# Reshaping a minibinder against YdfG

The target is the bacterial NADP-dependent 3-hydroxy acid dehydrogenase YdfG.

Target sequence: MINNAGIMPLSKLSALKVAEWEQTINVNIRGVLHGIAAVLPGWTARGRGHVINLSSIGGRVVFPAAAVYCASKFAVQAISEGLRQETTCIRVTIVSPGVVESELALSISDEPTRQYMEDFRKIAIKPEAIAKAIAFAIDQPYDVDVSEIVVRPTASPY

Starting binder: GLVSVSFRTETRRLPHKIGRATIDFRRTVGRIREPGLFVGNAPASDEPDPEQDARFERAVAEQLRLARLVVGLLVESRLRRLAAQ

Predicted structure:
């Protein structure tokens, strides 16, 4: 299972975009939990599964305009580790990308923040790099759990 | 023998205003089936919001693109291993 359906509507907290905060928590945190809930009973009963959760480097550090997004990705880290500790038959992998070439930034409604993010897109890694990391984790022997992969642009200090 | 790969996608909503997209990848090599891939999803708000809906649909589209890339890489890896036997 790959839980990657995340959103990133960045803005400074002072912009008070409460509806965007609620959606971020709902998609990025509840989405992961509901994905786990859908597979966990059946996969535990069959004794095999692999849960792959997309966090971010924003799940390891916090950036300006990204407080709620980062909080959601920190939560994904905690949920993933909790699941890993509670099972002996399901592999759990956290994939933490840096800046990835994507259209998620187009959904940023705060214009100053959107302009700021355009500079990061210039050094973004391609989605293929994330897919290769995921494929590597899946392609291990079943008794080997790749617990976390961090994938950054070389040019990024973050 | 022949290598067969199956790819299946589904989207469903869970109860209580919870949306979920499911991707089930089945790759068959002989009699062995691969585990499915599952895309997590979250509820929309109680009221329609075109900006939120668009943001959510982009997130689902990104997940589907990523899942297709991963499946392609796994198929290639399995074919390479079979060719080496």
């Amino acid at each position: 299972m790959i839980n990657n359906a995340g959103i990133m509507p960045l803005s400074k907290l002072s912009a008070l975009k409460v509806a965007e905060w609620e959606q971020t928590i709902n998609v990025n945190i509840r989405g992961v939990l509901h994905g786990i809930a859908a597979v966990l009973p059946g996969w535990t009963a069959r004794g095999r599964g692999h849960v792959i959760n997309l966090s971010s480097i924003g799940g390891r550090v916090v950036f300006p305009a990204a407080a709620v997004y980062c909080a959601s990705k920190f939560a994904v880290q905690a949920i993933s580790e909790g699941l890993r500790q509670e099972t002996t038959c399901i592999r759990v992998t956290i994939v933490s990308p840096g800046v990835v070439e994507s259209e998620l930034a187009l959904s940023i409604s705060d214009e100053p923040t959107r302009q700021y993010m355009e500079d990061f897109r210039k050094i973004a890694i391609k989605p293929e790099a994330i897919a290769k990391a995921i494929a590597f984790a899946i392609d291990q022997p079943y008794d080997v759990d790749v617990s976390e992969i961090v994938v950054r642009p070389t040019a990024s200090p973050y | 023998g022949l290598v067969s790969v199956s790819f299946r996608t589904e989207t469903r909503r869970l109860p209580h205003k919870i949306g979920r997209a499911t991707i089930d990848f089945r790759r068959t090599v002989g009699r062995i089936r691969e585990p499915g891939l599952f895309v997590g999803n979250a509820p929309a708000s109680d009221e329609p919001d075109p900006e939120q809906d668009a943001r959510f649909e982009r997130a689902v589209a990104e997940q589907l693109r990523l899942a297709r890339l991963v499946v392609g890489l796994l198929v290639e890896s399995r074919l390479r291993r079979l060719a080496a036997q």

All structures and binding outcomes here were computed rather than measured.

## 1. R20->H/P35->D/E51->R

In the starting binder, our first parent, R20 had no steady contact, P35 grazed target R46, and helical E51 sat near the like-charged target E20. On this prediction, the changes would make binding weaker. Reversing the charge at 51 looked sensible electrostatically, but the mutant could not be placed reliably, leaving the cause unknown.

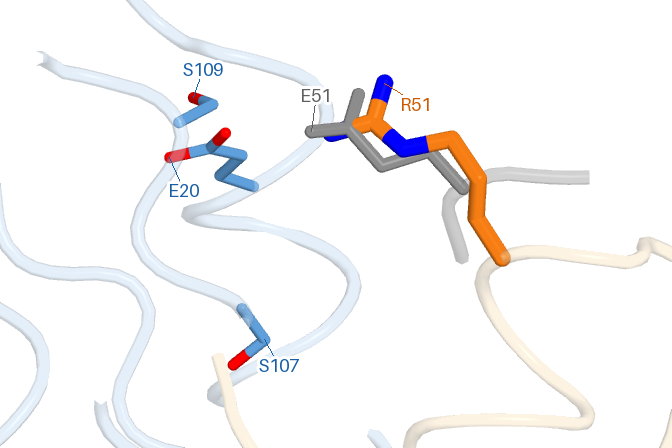
E51->R overlaid on the parent's pose near target E20, S107 and S109, with the old side chain gray, the new one orange and target residues blue. These views use one predicted model apiece and draw its polar contacts as dashes; the discussion ignores those that don't recur across predictions.

## 2. A42->L/A59->I/L69->M

Binder A42, on the third strand, brushed target V27 and G31. On the helix, A59 rested against target A5, and L69 against P127, E128 and A131. In terms of binding, this mutant was presumably superior, and it became the parent.

I59 and M69 kept their partners, while L42 only grazed V27. The pose shifted, bringing binder H16 against target H34 and ending the E51 approach to target E20. Relieved repulsion may have helped, but no single change could be credited.

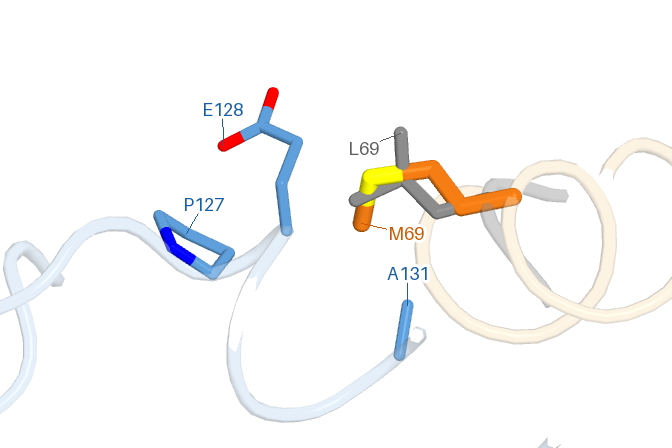
L69->M beside target P127, E128 and A131.

## 3. E34->R/L73->S/L74->Y

Binder E34 had no lasting partner. Helical L73 lay against target A131, K132 and A135, and L74 against A135, I138 and D139. This mutant was predicted to bind much more loosely than the parent. No trustworthy pose emerged. Plausibly, a small polar serine and a bulky tyrosine fitted this largely nonpolar helical surface poorly.

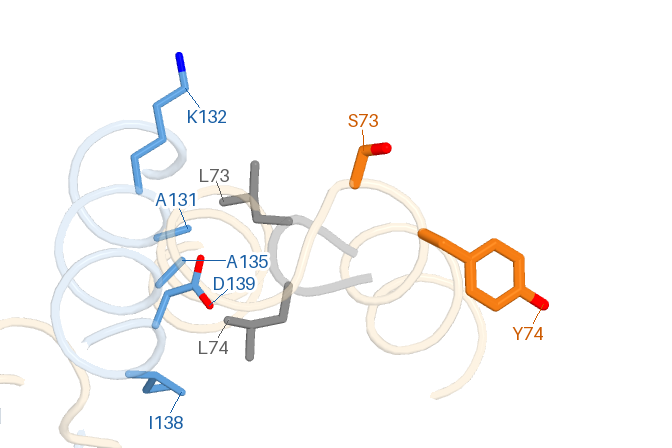
L74->Y and L73->S overlaid on the parent's pose, with target A131, K132, A135, I138 and D139.

## 4. G40->L

Binder G40, in the third strand, made only glancing contact with target A5. With leucine there, the modelled hold on the target was far stronger, and the change was carried forward.

L40 lay against target N4, and binder V39 gained a backbone hydrogen bond with target I2. As the pose shifted, binder H16 left target H34 and joined I18 against target N26, while R55 lost its bond to target Q23 and I59 left target A5. Leucine probably both added nonpolar surface and steadied the strand for pairing, where glycine was flexible.

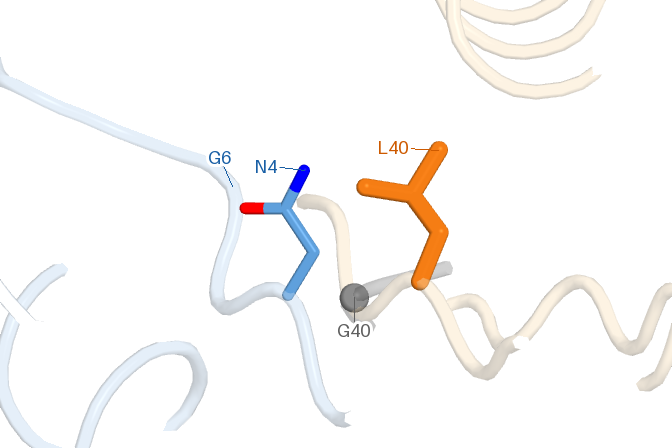
G40->L near target N4 and G6, with the old binder laid onto the new pose.

## 5. S77->A

Binder S77, late in the helix, hydrogen-bonded to target D139. One would expect the alanine mutant to bind about as tightly as the parent, which was retained. A77 only skimmed D139, so the bond seemed dispensable, perhaps because water could replace it.

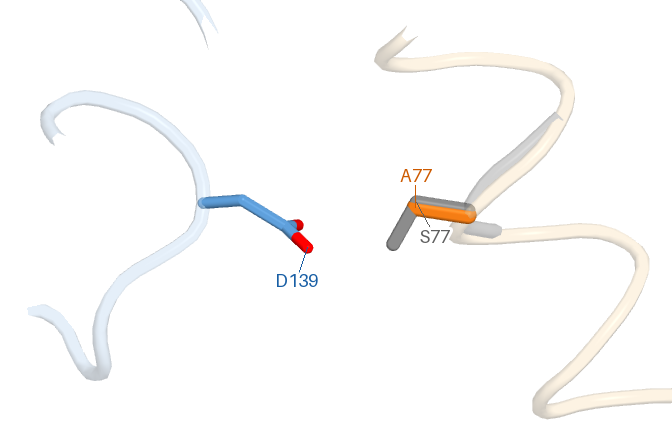
S77->A beside target D139.

## 6. L40->I/N41->G/R55->S

Binder L40 touched target N4, while N41 paired backbones with N4 and bonded to the backbone of target G31. Helical R55 bonded to the backbone of target E103 and leaned on S107. The predicted outcome, against the parent, was a large loss.

I40 met target G31 instead, G41 held nothing steadily, and S55 merely brushed target I7. The pose moved, taking binder H16 and I18 off target N26. Disrupted strand pairing and the missing arginine could both have contributed.

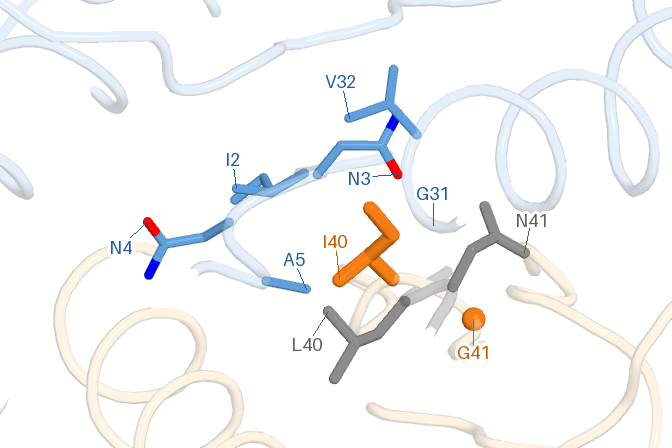
N41->G and L40->I among target I2, N3, N4, A5, G31 and V32, with the old binder laid onto the new pose.

## 7. I18->H/L37->M/L74->I

Binder I18, on the second strand, lay against target N26 and V27. L37 touched target M1 and paired backbones with I2, and L74 met target A135, I138 and D139. By the prediction, these changes would weaken binding relative to the parent.

M37 preserved its contacts and I74 lost only D139, but H18 had no steady partner, and binder H16 left target N26 and R30. Losing the nonpolar side chain at 18 was the likeliest cause, though it was not tested alone.

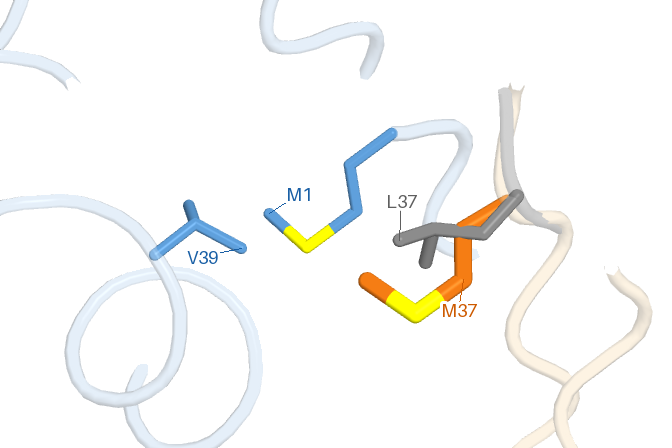
L37->M beside target M1 and V39.

## 8. R55->L

Binder R55 reached from the helix to target S107 and the backbone of E103. As a binder, the leucine mutant was presumably far inferior to the parent.

L55 settled against target I7, and the shifted pose again pulled binder H16 and I18 off target N26. New contacts from binder L66 to target N4 and I134 evidently did not compensate. Arginine's reach and hydrogen bonding may have helped set the binder's orientation.

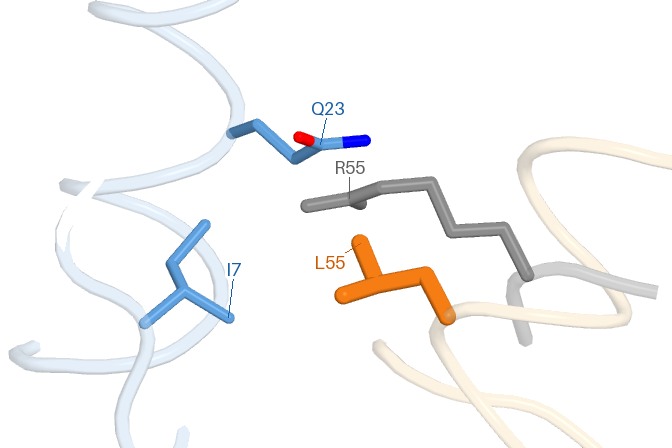
R55->L near target I7 and Q23, with the old binder laid onto the new pose.

## 9. L66->M/L74->V/S77->P

Along the binder's helix, L66 touched target I130 and A131, L74 touched A135, I138 and D139, and S77 bonded to D139. This mutant was computed to bind far more loosely than the parent, and its placement was uncertain. Since alanine had been tolerated at 77, I would suspect helix distortion by proline over the lost bond, though valine also suits helices poorly.

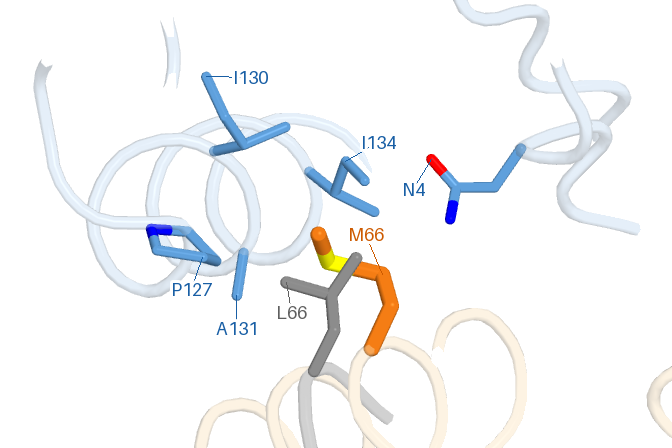
L66->M with target N4, P127, I130, A131 and I134.

## 10. Q63->L

Helical Q63 of the binder lay against target N4 and hydrogen-bonded to it. In the leucine mutant, the predicted hold was essentially unchanged, so the parent stayed. L63 still touched N4, while binder R55 slipped off target S107. Filling this space apparently mattered more than bonding within it.

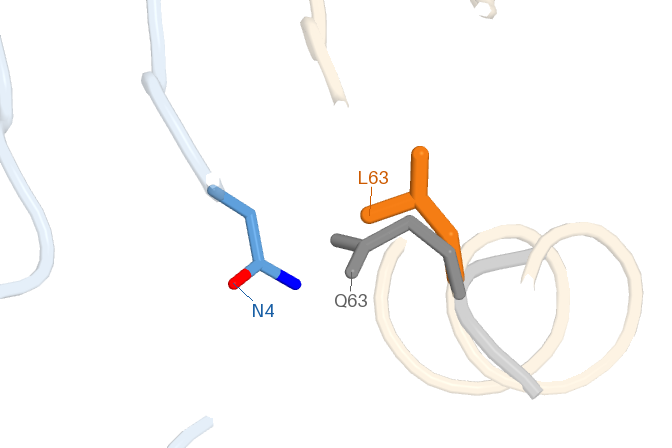
Q63->L beside target N4.

## 11. D24->H

Binder D24, on the second strand, had no steady contact with the target. One would expect the histidine mutant to bind more tightly, and it became the parent.

H24 made no steady contact either, but binder L14 gained target H34 and binder L37 gained target W43. The effect seemed indirect, perhaps through charge or the sheet's shape, and the contacts did not settle which.

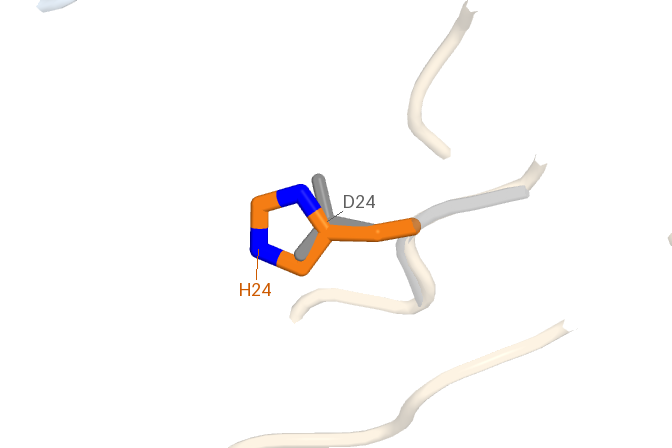
D24->H, with no target residue close enough to draw.

## 12. L37->Y/R55->S/M69->W

Binder L37 touched target M1 and W43 and paired backbones with I2. R55 by now only grazed target S107, and M69 lay against target P127 and E128. Compared with the parent, the computed outcome was a loss.

Y37 kept its contacts and added target V39, while W69 traded P127 for A131. S55 had no steady partner, and binder E62 stopped resting against target E103. Every replacement of R55 had accompanied a decline, but here the bulky aromatics could share the blame.

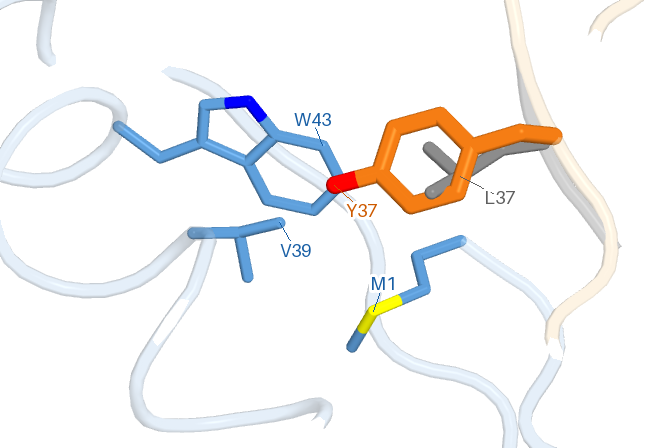
L37->Y with target M1, V39 and W43.

## 13. L40->A

Binder L40 sat against target N4 in the paired strand. On this prediction, alanine would make binding much weaker than the parent's.

A40 only brushed target A5, binder I18 lost target V27, and binder L37 lost target W43. With glycine also poor here, this suggested that the position needed leucine's bulk, and that merely stiffening the backbone was insufficient.

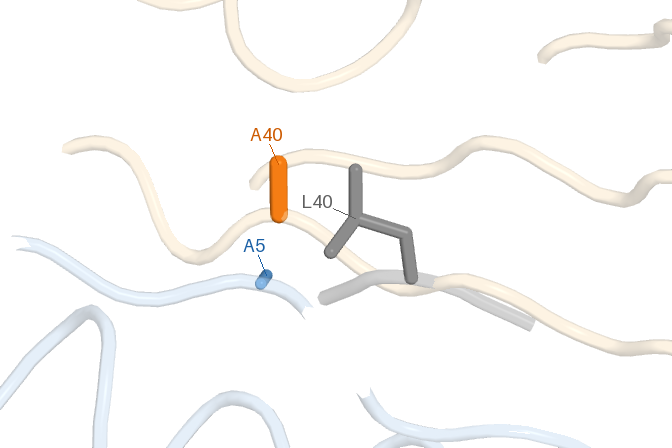
L40->A near target A5, with the old binder laid onto the new pose.

## 14. R65->E

Binder R65, on the helix, had no steady target partner. For binding, glutamate presumably left the mutant on par with the parent, and it was not kept. E65 was likewise unengaged, which probably explained the indifference to charge. Elsewhere, binder M69 gained target A131 and binder L40 lost target N4, so that contact alone may not explain leucine's value.

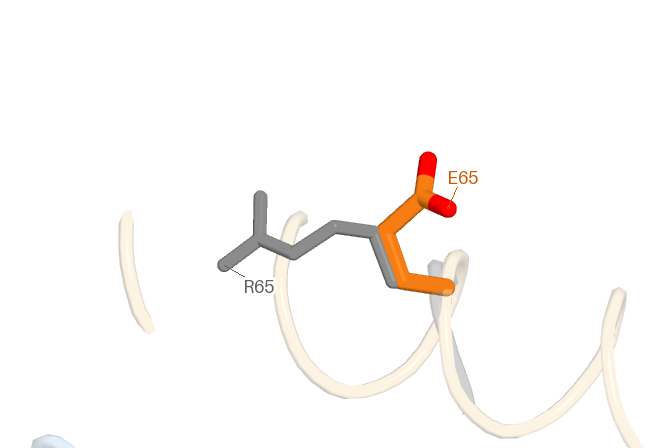
R65->E, with no target residue near enough to draw.

## 15. T9->I

Binder T9, on the first strand, made no lasting contact. The isoleucine mutant was predicted to bind much like the parent, which was retained. I9 also stayed clear of the target, so its added nonpolar surface probably had nothing to meet.

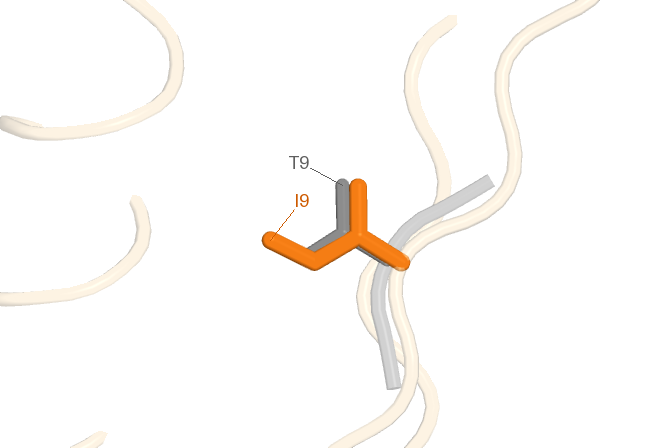
T9->I, with no target residue in drawing range.

## What this target wants

The best design was mutant 11, carrying D24->H/G40->L/A42->L/A59->I/L69->M. It was predicted to bind far better than the start, with a confidently modelled interface.

Final binder: GLVSVSFRTETRRLPHKIGRATIHFRRTVGRIREPGLFVLNLPASDEPDPEQDARFERIVAEQLRLARMVVGLLVESRLRRLAAQ

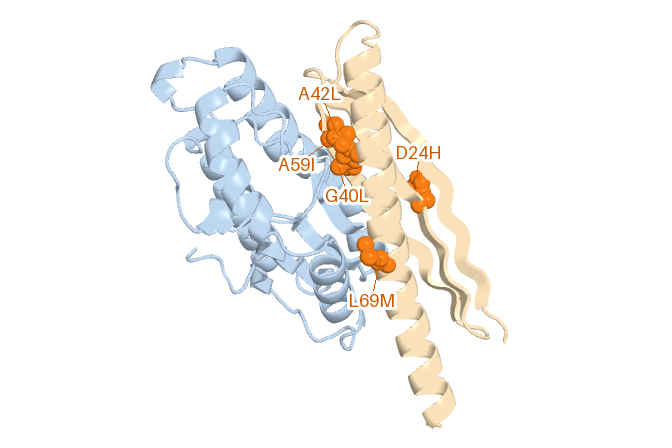
The final complex, with the target pale blue, the binder pale orange and side chains differing from the start as orange spheres.

The predictions favored a binder strand, residues 37 to 41, pairing backbones with target I2, N4 and G6. Leucine at binder 40 had the clearest support, and N41 added a bond to the backbone of target G31. Alongside, binder H16 and nonpolar I18 covered target N26, R30 and V27.

On the binder's helix, they favored aliphatic side chains and methionine: L66, M69, V70, L73 and L74 against the target surface from P127 to I138. Binder R58 and R81 formed salt bridges with target E103 and D139, though neither was tested. Arginine was preferred at binder 55 despite its fading contacts, and histidine over aspartate at 24. Binder positions 9, 63, 65 and 77 tolerated the single changes tried.

The predictions argued most directly against glycine or alanine at binder 40 and leucine at 55. More tentatively, from combined changes, they disfavored glycine at 41, polar residues at 18 or 73, replacing L74, and proline within the helix.